Q: A tryptophan sits among leucines, alanines and charged residues at this site on a PadR N-terminal domain-containing transcription regulator from Actinomycetes. The binder is a nanobody, numbered sequentially rather than by an antibody scheme.

Target: MERLSRLTPATIDVLKVLVAAEDPVWGLQIVKTTSRPSGSVYPILDRLESLGWVSSAWEDETPRHGARRRYYQLHEEARELAVAAITTFENKQALGHSPRMRPVGLAGA

Starting nanobody: DVQLVESGGGLVQAGGSLRLSCAASGFTGDSLAMYWGRQAPGKGREWVSFIIEINGSTAYASSVKGRFTISRDNAKNTLYLQMNNLKPEDTALYYCAKLYISSSDELEASWGQGTQVTVSS

Predicted starting complex, target first:
């Protein structure tokens, strides 16, 4: 057994952006879309790239001023894995958000 | 305990076929996928094919697409890889793996020991 990555709500938010995108996504756009700190988003992207789910590339040369942008894309093969991870995580959260019976309440019911 | 046991490897002539099996047991989490990987002598590991648990979708590495077919028997908790039109470059140790989310929300993988496939010309 090998532990590959911890799945957090921030990780799921990043995956959702990548799954929804048909084209490579600028890293700062992922930060903006998720409303998660860049200090969380970029390490998540690094881990996803290490898993082989995501690739990144710098943009081609551009007349635009400023630093070149780094774009991220979910590998086509990994898309269904990412969707499955999102679905599984959200199903677990839905169960955790269901009306809760306190342990004493369950025994008293 | 998690356990994955591969079988069905062997020596086969180029153009031949083999069917690999992987029996899985002991998993205690939400399964995402099962997959086959391989490692040829002196080379890194490469993925071959996977099947998604919740919807049965499959994917294949370009080097095997059209020749290999992944399938699963849920009743037997067994994963299969049908390999047709085998080539010498398919010679490798083939292993199965299971990808799942643990109760502590960790993405985890478990691997079997592998089964050797040798394709002679």
């Amino acid at each position: 057994m090998e532990r590959l990555s911890r799945l957090t709500p921030a990780t799921i938010d990043v995956l959702k952006v990548l799954v929804a995108a048909e084209d490579p996504v600028w890293g700062l756009q992922i930060v903006k879309t998720t409303s998660r700190p860049s200090g969380s988003v970029y390490p998540i992207l690094d881990r996803l790239e290490s898993l082989g789910w995501v690739s990144s590339a710098w943009e081609d040369e551009t007349p635009r001023h400023g630093a070149r942008r780094r774009y991220y894309q979910l590998h086509e093969e990994a898309r269904e894995l990412a969707v499955a991870a999102i679905t599984t995580f959200e199903n677990k959260q839905a169960l955790g958000h269901s009306p809760r019976m306190r342990p004493v309440g369950l025994a008293g019911a | 305990d998690v356990q994955l046991v591969e079988s069905g490897g062997g020596l086969v002539q180029a153009g031949g076929s083999l069917r690999l099996s992987c029996a899985a047991s002991g998993f205690t989490g939400d399964s995402l996928a099962m997959y086959w990987g391989r490692q040829a002598p002196g080379k890194g590991r490469e993925w071959v094919s996977f099947i998604i648990e919740i919807n049965g979708s499959t994917a294949y590495a370009s080097s095997v697409k059209g020749r290999f077919t992944i399938s699963r028997d849920n009743a037997k908790n067994t994963l299969y890889l049908q390999m047709n039109n085998l080539k010498p470059e398919d010679t490798a140790l083939y292993y199965c793996a299971k990808l799942y989310i643990s109760s502590s929300d960790e993405l985890e993988a478990s691997w079997g020991q592998g089964t050797q496939v040798t394709v002679s010309s």

How do they meet?

A: The binder's CDR3 pairs backbone to backbone with the target's N-terminal strand, placing binder L107 against target W53. CDR1 and CDR2 rest on the helix carrying target E80, L81 and A84. All structures and binding changes here are computed, not measured. Each variant adds mutations to the template, the best binder so far.

Q: If we introduce F50K+I52H, should we expect the binder to improve?

A: No, expect a decline. Both original CDR2 residues lie against target L81, and I52 also meets target E80. Polar replacements may suit that leucine poorly, but the variant has no reliable pose to inspect.

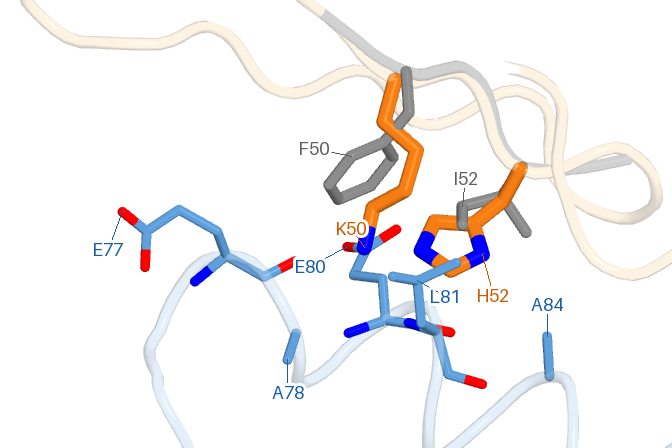
F50K+I52H is overlaid on the template's pose near target E80 and L81, with old side chains gray, new ones orange and target residues blue. Here and below, any dashes link polar atoms that lie close in one sampled model; some don't hold up in repeat predictions, and the text doesn't count them.

Q: Assume F50Y+L107H is introduced. Is binding predicted to drop?

A: Yes, it is predicted to drop. Binder F50 touches target L81, while L107 in CDR3 nestles against target L4, S5 and W53. The new placement is uncertain, though both mutations bring polar groups to largely greasy contacts.

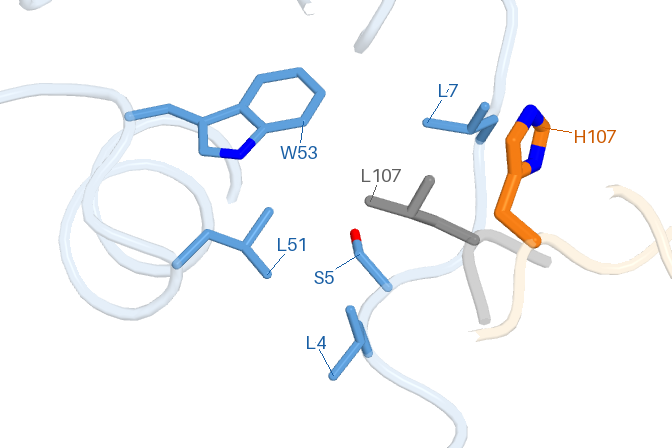
L107H is overlaid on the template's pose near target L4, S5 and W53.

Q: Is predicted binding impaired by A33F+S57R+S103D?

A: Yes, it is impaired. Binder S57 hydrogen-bonds to target E80, while binder A33 and S103 only graze target L81 and K92, respectively. Phenylalanine might crowd the CDR1 contact, but without a dependable pose that remains a guess.

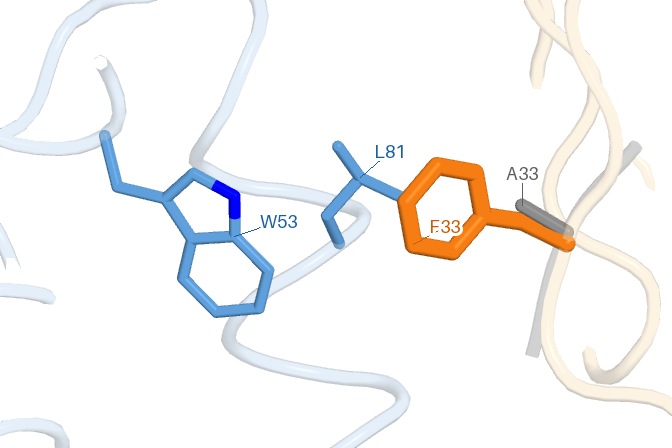
A33F is overlaid on the template's pose beside target W53 and L81.

Q: Claim: I54R+D105N+E108F and the template bind about equally. True or false?

A: False; the variant is predicted to bind far better and becomes the template. In CDR2, position 54 trades packing on target A84 for a salt bridge with target E80. In CDR3, N105 gives up the salt bridge to target K92 but packs against target F89 and K92, keeping its backbone bond to target L7. Binder F108 adds target E2 to its contacts with M1 and R3, and binder Y35 gains hydrogen bonds to target W53 and the L51 backbone. Better charge matching near the target's glutamates plausibly helps, though no single mutation can take the credit.

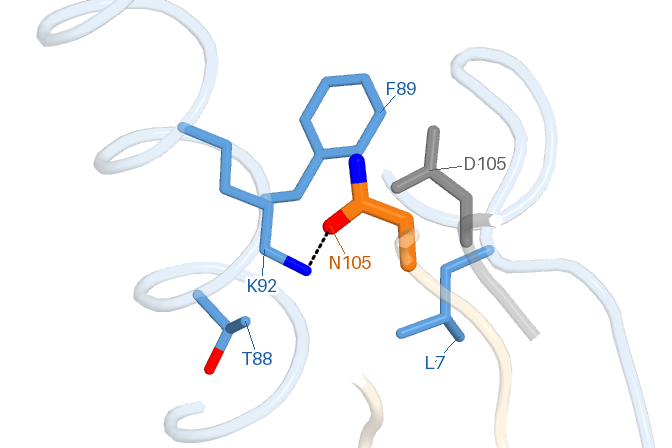
D105N is shown with target L7, F89 and K92.

Q: Should we expect I52V+E106D to improve the new template?

A: No, expect a large decline. Binder V52 keeps target E80 but loses L81, while D106 in CDR3 retains the salt bridge to target R3. Binder D30 and L32 gain helix contacts, but binder A33 leaves target L81 and binder Y35 loses its hydrogen bonds, which may outweigh those gains.

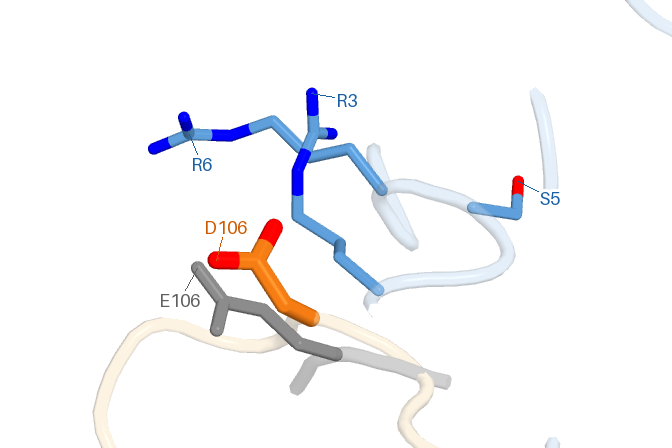
E106D is shown with target R3, S5 and R6.

Q: Assume L32F+S102G+S110T is introduced. Is binding predicted to drop?

A: Yes, sharply. L32 in CDR1 rests on target A84, whereas the two CDR3 serines merely brush target T88 and M1. No trustworthy pose emerges, so crowding by phenylalanine or loosening by glycine is only a possibility.

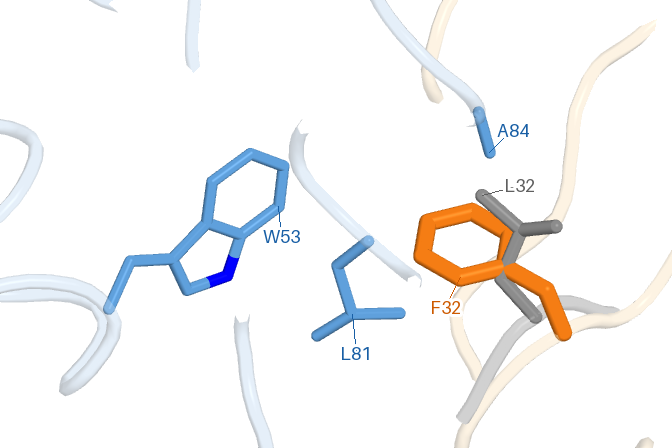
L32F is overlaid on the template's pose near target W53, L81 and A84.

Q: Is modelled binding impaired by F50N+S57H+S110M?

A: Yes, severely. In this template binder F50 lies against target E77 and A78, and asparagine holds no lasting contact there. Binder H57 gains a hydrogen bond to target E80 and binder M110 reaches target L4, but the pose shifts and framework R45 loses its salt bridge to target E2. The aromatic ring may help seat the binder.

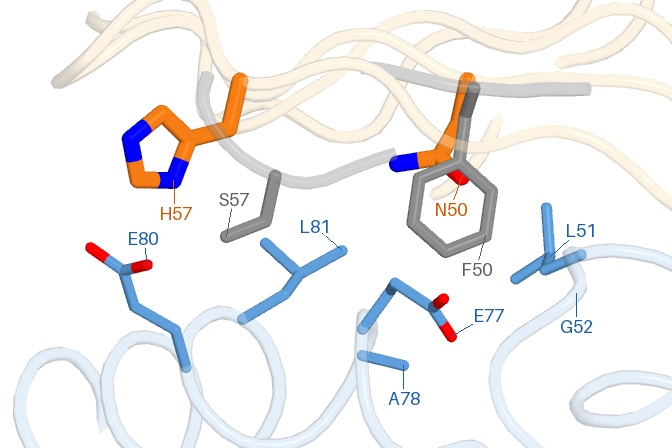
F50N+S57H is shown with target E77, A78 and E80.

Q: Claim: S102D+N105D binds about as well as the template. True or false?

A: False; it is predicted to bind worse. Binder D102 finds no stable partner. Binder D105 keeps the backbone bond to target L7 and still touches K92, but loses target F89 without regaining the original salt bridge. A nearby lysine apparently does not guarantee a reward for acidic residues.

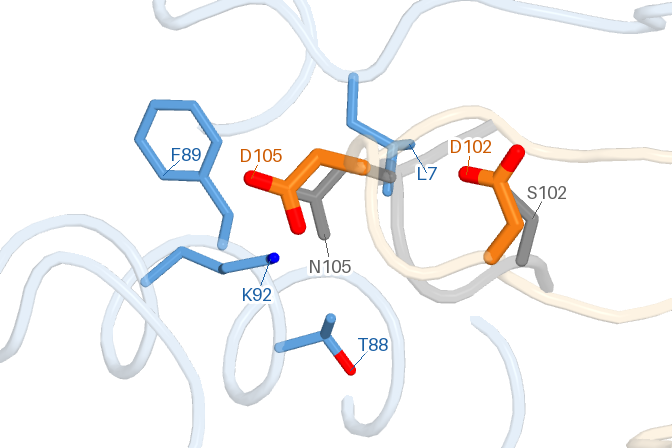
S102D+N105D is shown with target L7, T88, F89 and K92.

Q: If we introduce A33I+N55R+S110V, should we expect an improvement?

A: No, expect a steep decline. Binder A33 sits against target L81, binder N55 hydrogen-bonds to target E80, and binder S110 skims target M1. Larger side chains may not fit, but the variant cannot be placed reliably.

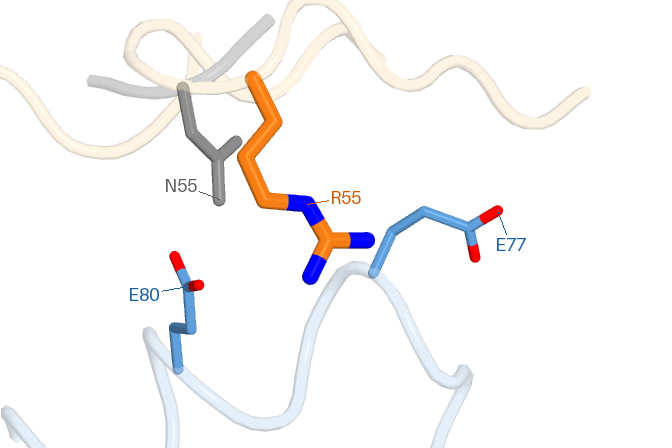
N55R is shown with target E77 and E80.

Q: Suppose we make R54H+F108H. Is binding predicted to drop?

A: Yes, by a wide margin. Mostly neutral histidine is unlikely to replace binder R54's salt bridge to target E80, and it is more polar than binder F108, which lies along target M1, E2 and R3. These are inferences, since the new pose is unresolved.

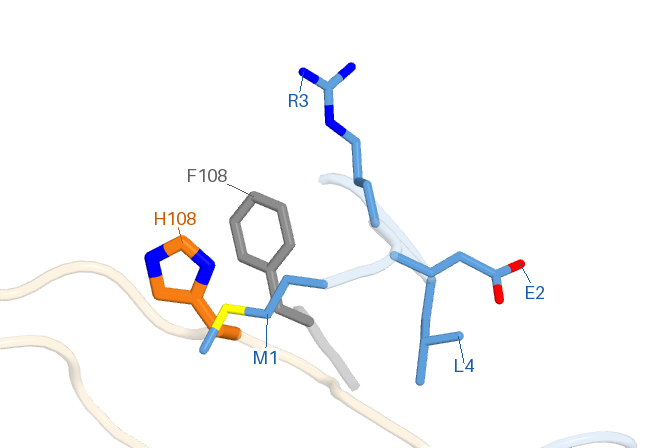
F108H is overlaid on the template's pose beside target M1, E2 and R3.

Q: Is predicted binding impaired by Y100F+N105F?

A: Yes, greatly. Binder Y100, which touches target M1, loses its hydroxyl. Binder N105 becomes a bulky ring just where its backbone bonds to target L7. That could disturb the pairing, although no reliable structure shows it.

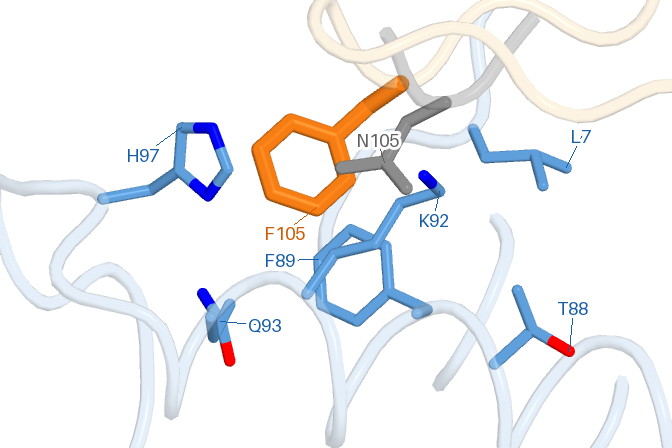
N105F is shown with target L7, F89 and K92.

Q: Claim: Y100W+S103D+E106D and the template bind about equally. True or false?

A: False; the variant is predicted to bind worse. These CDR3 positions lose, respectively, packing on target M1, a backbone hydrogen bond with target K92 and the salt bridge to target R3. Binder R45 and N55 also lose their polar links, suggesting a disturbance beyond the loop.

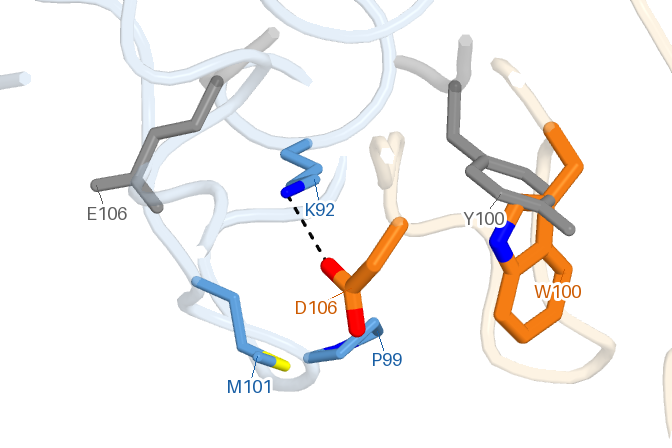
Y100W+E106D is shown near target K92, P99 and M101, with the template overlaid on the new pose.

Q: Should we expect N55L+Y100R to improve the binder?

A: No, expect a large decline. Leucine's side chain cannot reproduce binder N55's hydrogen bond to target E80, and arginine puts a charge where binder Y100 meets target M1. The variant's own contacts are too uncertain to separate these explanations.

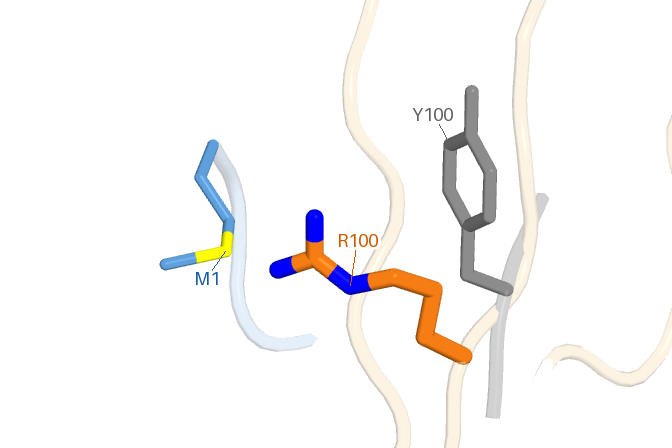
Y100R is shown with target M1.

Q: Assume R54I+S103D is introduced. Is binding predicted to drop?

A: Yes, steeply. Binder position 54 loses its salt bridge to target E80 and only grazes A84, while binder D103 loses the backbone hydrogen bond with target K92. New packing by binder L32, I101 and L107 apparently cannot compensate.

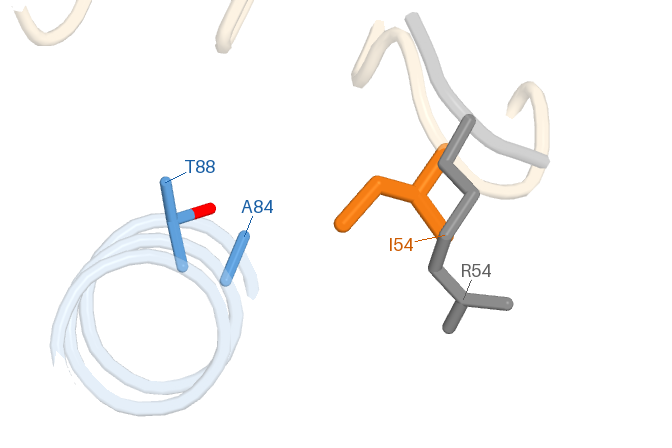
R54I is shown near target A84 and T88, with the template overlaid on the new pose.

Q: Is modelled binding impaired by I52V+F108V?

A: Not at all; it is enhanced, and this variant becomes the template. Binder V52 keeps target L81 and releases E80, while binder V108 still covers target M1, E2 and R3. Binder L99 now reaches target W53, and binder L107 reaches target L7, so the smaller residues may let CDR3 settle more closely. I52V fares badly alongside E106D, so its companion mutation seems to matter.

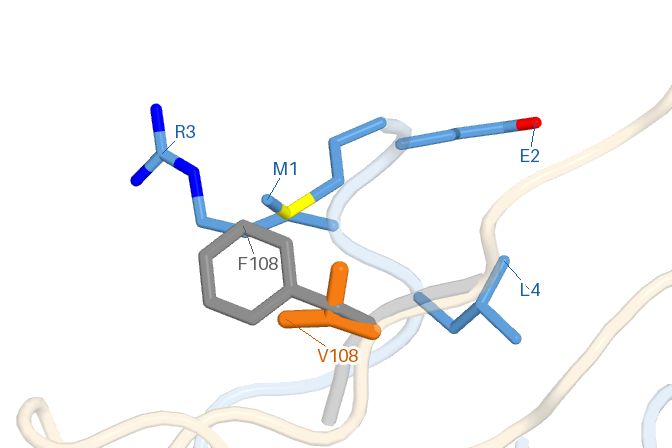
F108V is shown with target M1, E2, R3 and L4.

Q: Claim: N105M+E106K+L107F binds about as well as this template. True or false?

A: False; it is predicted to bind far worse. This CDR3 stretch makes backbone bonds to target L4, S5 and L7. Lysine reverses the charge facing target R3 and R6, and phenylalanine may crowd target W53, though no dependable pose confirms either explanation.

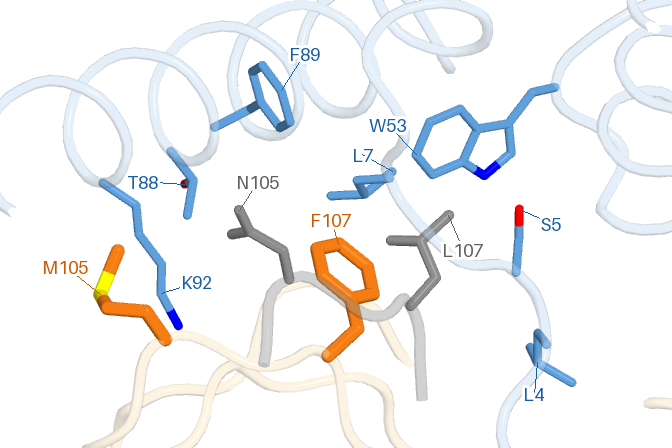
N105M+L107F is overlaid on the template's pose near target S5, L7, W53 and K92.

Q: If we introduce D30G+R54Y+E106D, should we expect an improvement?

A: No, expect a decline. Binder G30 hardly reaches target T88. Binder Y54 swaps the salt bridge to target E80 for a hydrogen bond and leans on target V83 and A84, while binder D106 forms salt bridges with target R3 and R6. Binder L32 gains helix contacts, but binder A33 loses target L81 and binder Y35 loses target L51, perhaps the costlier side of the exchange.

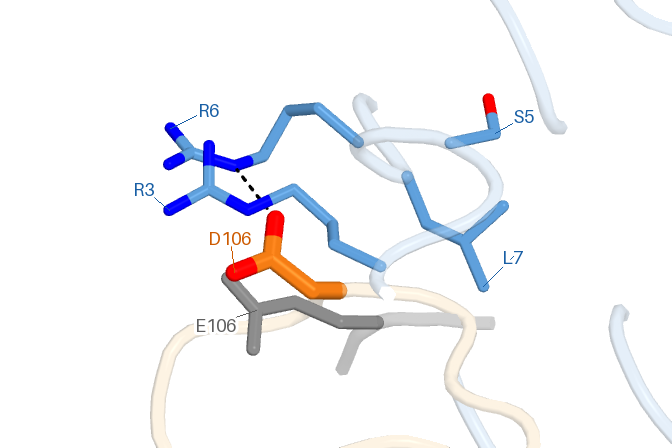
E106D is shown with target R3, S5, R6 and L7.

Q: Suppose we make S31G+E106D. Is binding predicted to drop?

A: Yes, heavily. Position 31 in CDR1 has no persistent target contact either way. Binder D106 keeps the salt bridge to target R3 but loses R6, and framework W111 gains target L4. These modest changes do not explain so large a fall.

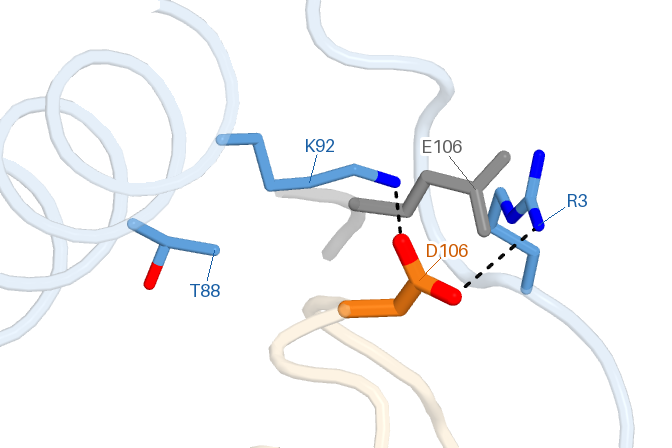
E106D is shown near target R3, T88 and K92, with the template overlaid on the new pose.

Q: Is predicted binding impaired by A59D+Y100R+S103M?

A: Yes, severely. D59 in CDR2 gains a hydrogen bond to target H75 but sits close to target E77, where like charges probably repel. Binder R100 retains only a glancing contact with target M1, while binder M103 preserves the backbone bond with target K92.

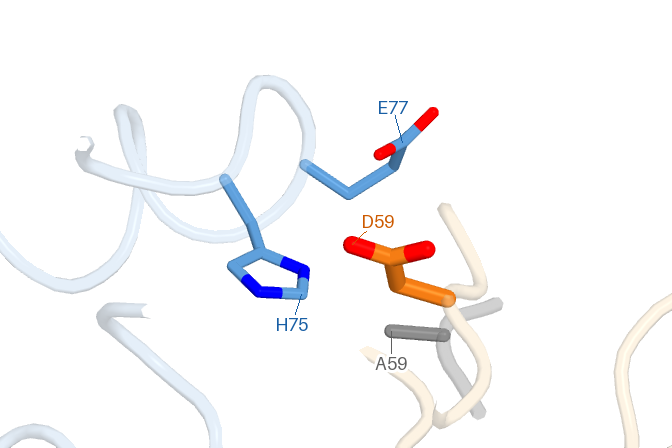
A59D is shown with target H75 and E77.

Q: Which design comes out best overall?

A: The one carrying I52V+I54R+D105N+E108V relative to the start. It is predicted to bind far better than the starting nanobody, with a confidently modelled interface.

Its sequence: DVQLVESGGGLVQAGGSLRLSCAASGFTGDSLAMYWGRQAPGKGREWVSFIVERNGSTAYASSVKGRFTISRDNAKNTLYLQMNNLKPEDTALYYCAKLYISSSNELVASWGQGTQVTVSS

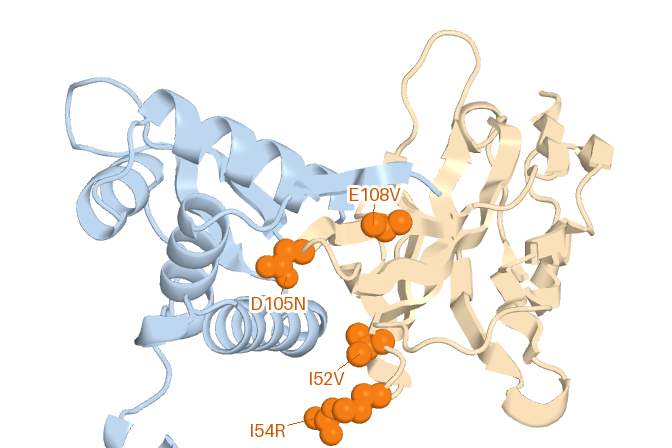
The whole final complex is shown with the target pale blue, the binder pale orange and side chains that differ from the start as orange spheres.

Q: What does this target want from a binder?

A: The predictions favor a CDR3 whose backbone pairs with the target's N-terminal stretch through binder positions 105, 107 and 109. Along it, they favor neutral asparagine at 105, glutamate at 106 facing target R3, leucine at 107 against target L7 and W53, and a compact hydrophobic residue at 108. Binder Y35 adds hydrogen bonds to target L51 and W53.

Against the helix, they favor binder A33, F50 and V52 as a hydrophobic cover for target L81, with positive R54 and polar N55 from the binder facing target E80.

They disfavor polar replacements at binder 50, acidic residues at 59, 102 and 103, replacing Y100, and shortening or reversing the charged side chain at 106. Because every variant combines mutations, these preferences are inferred from patterns rather than isolated effects.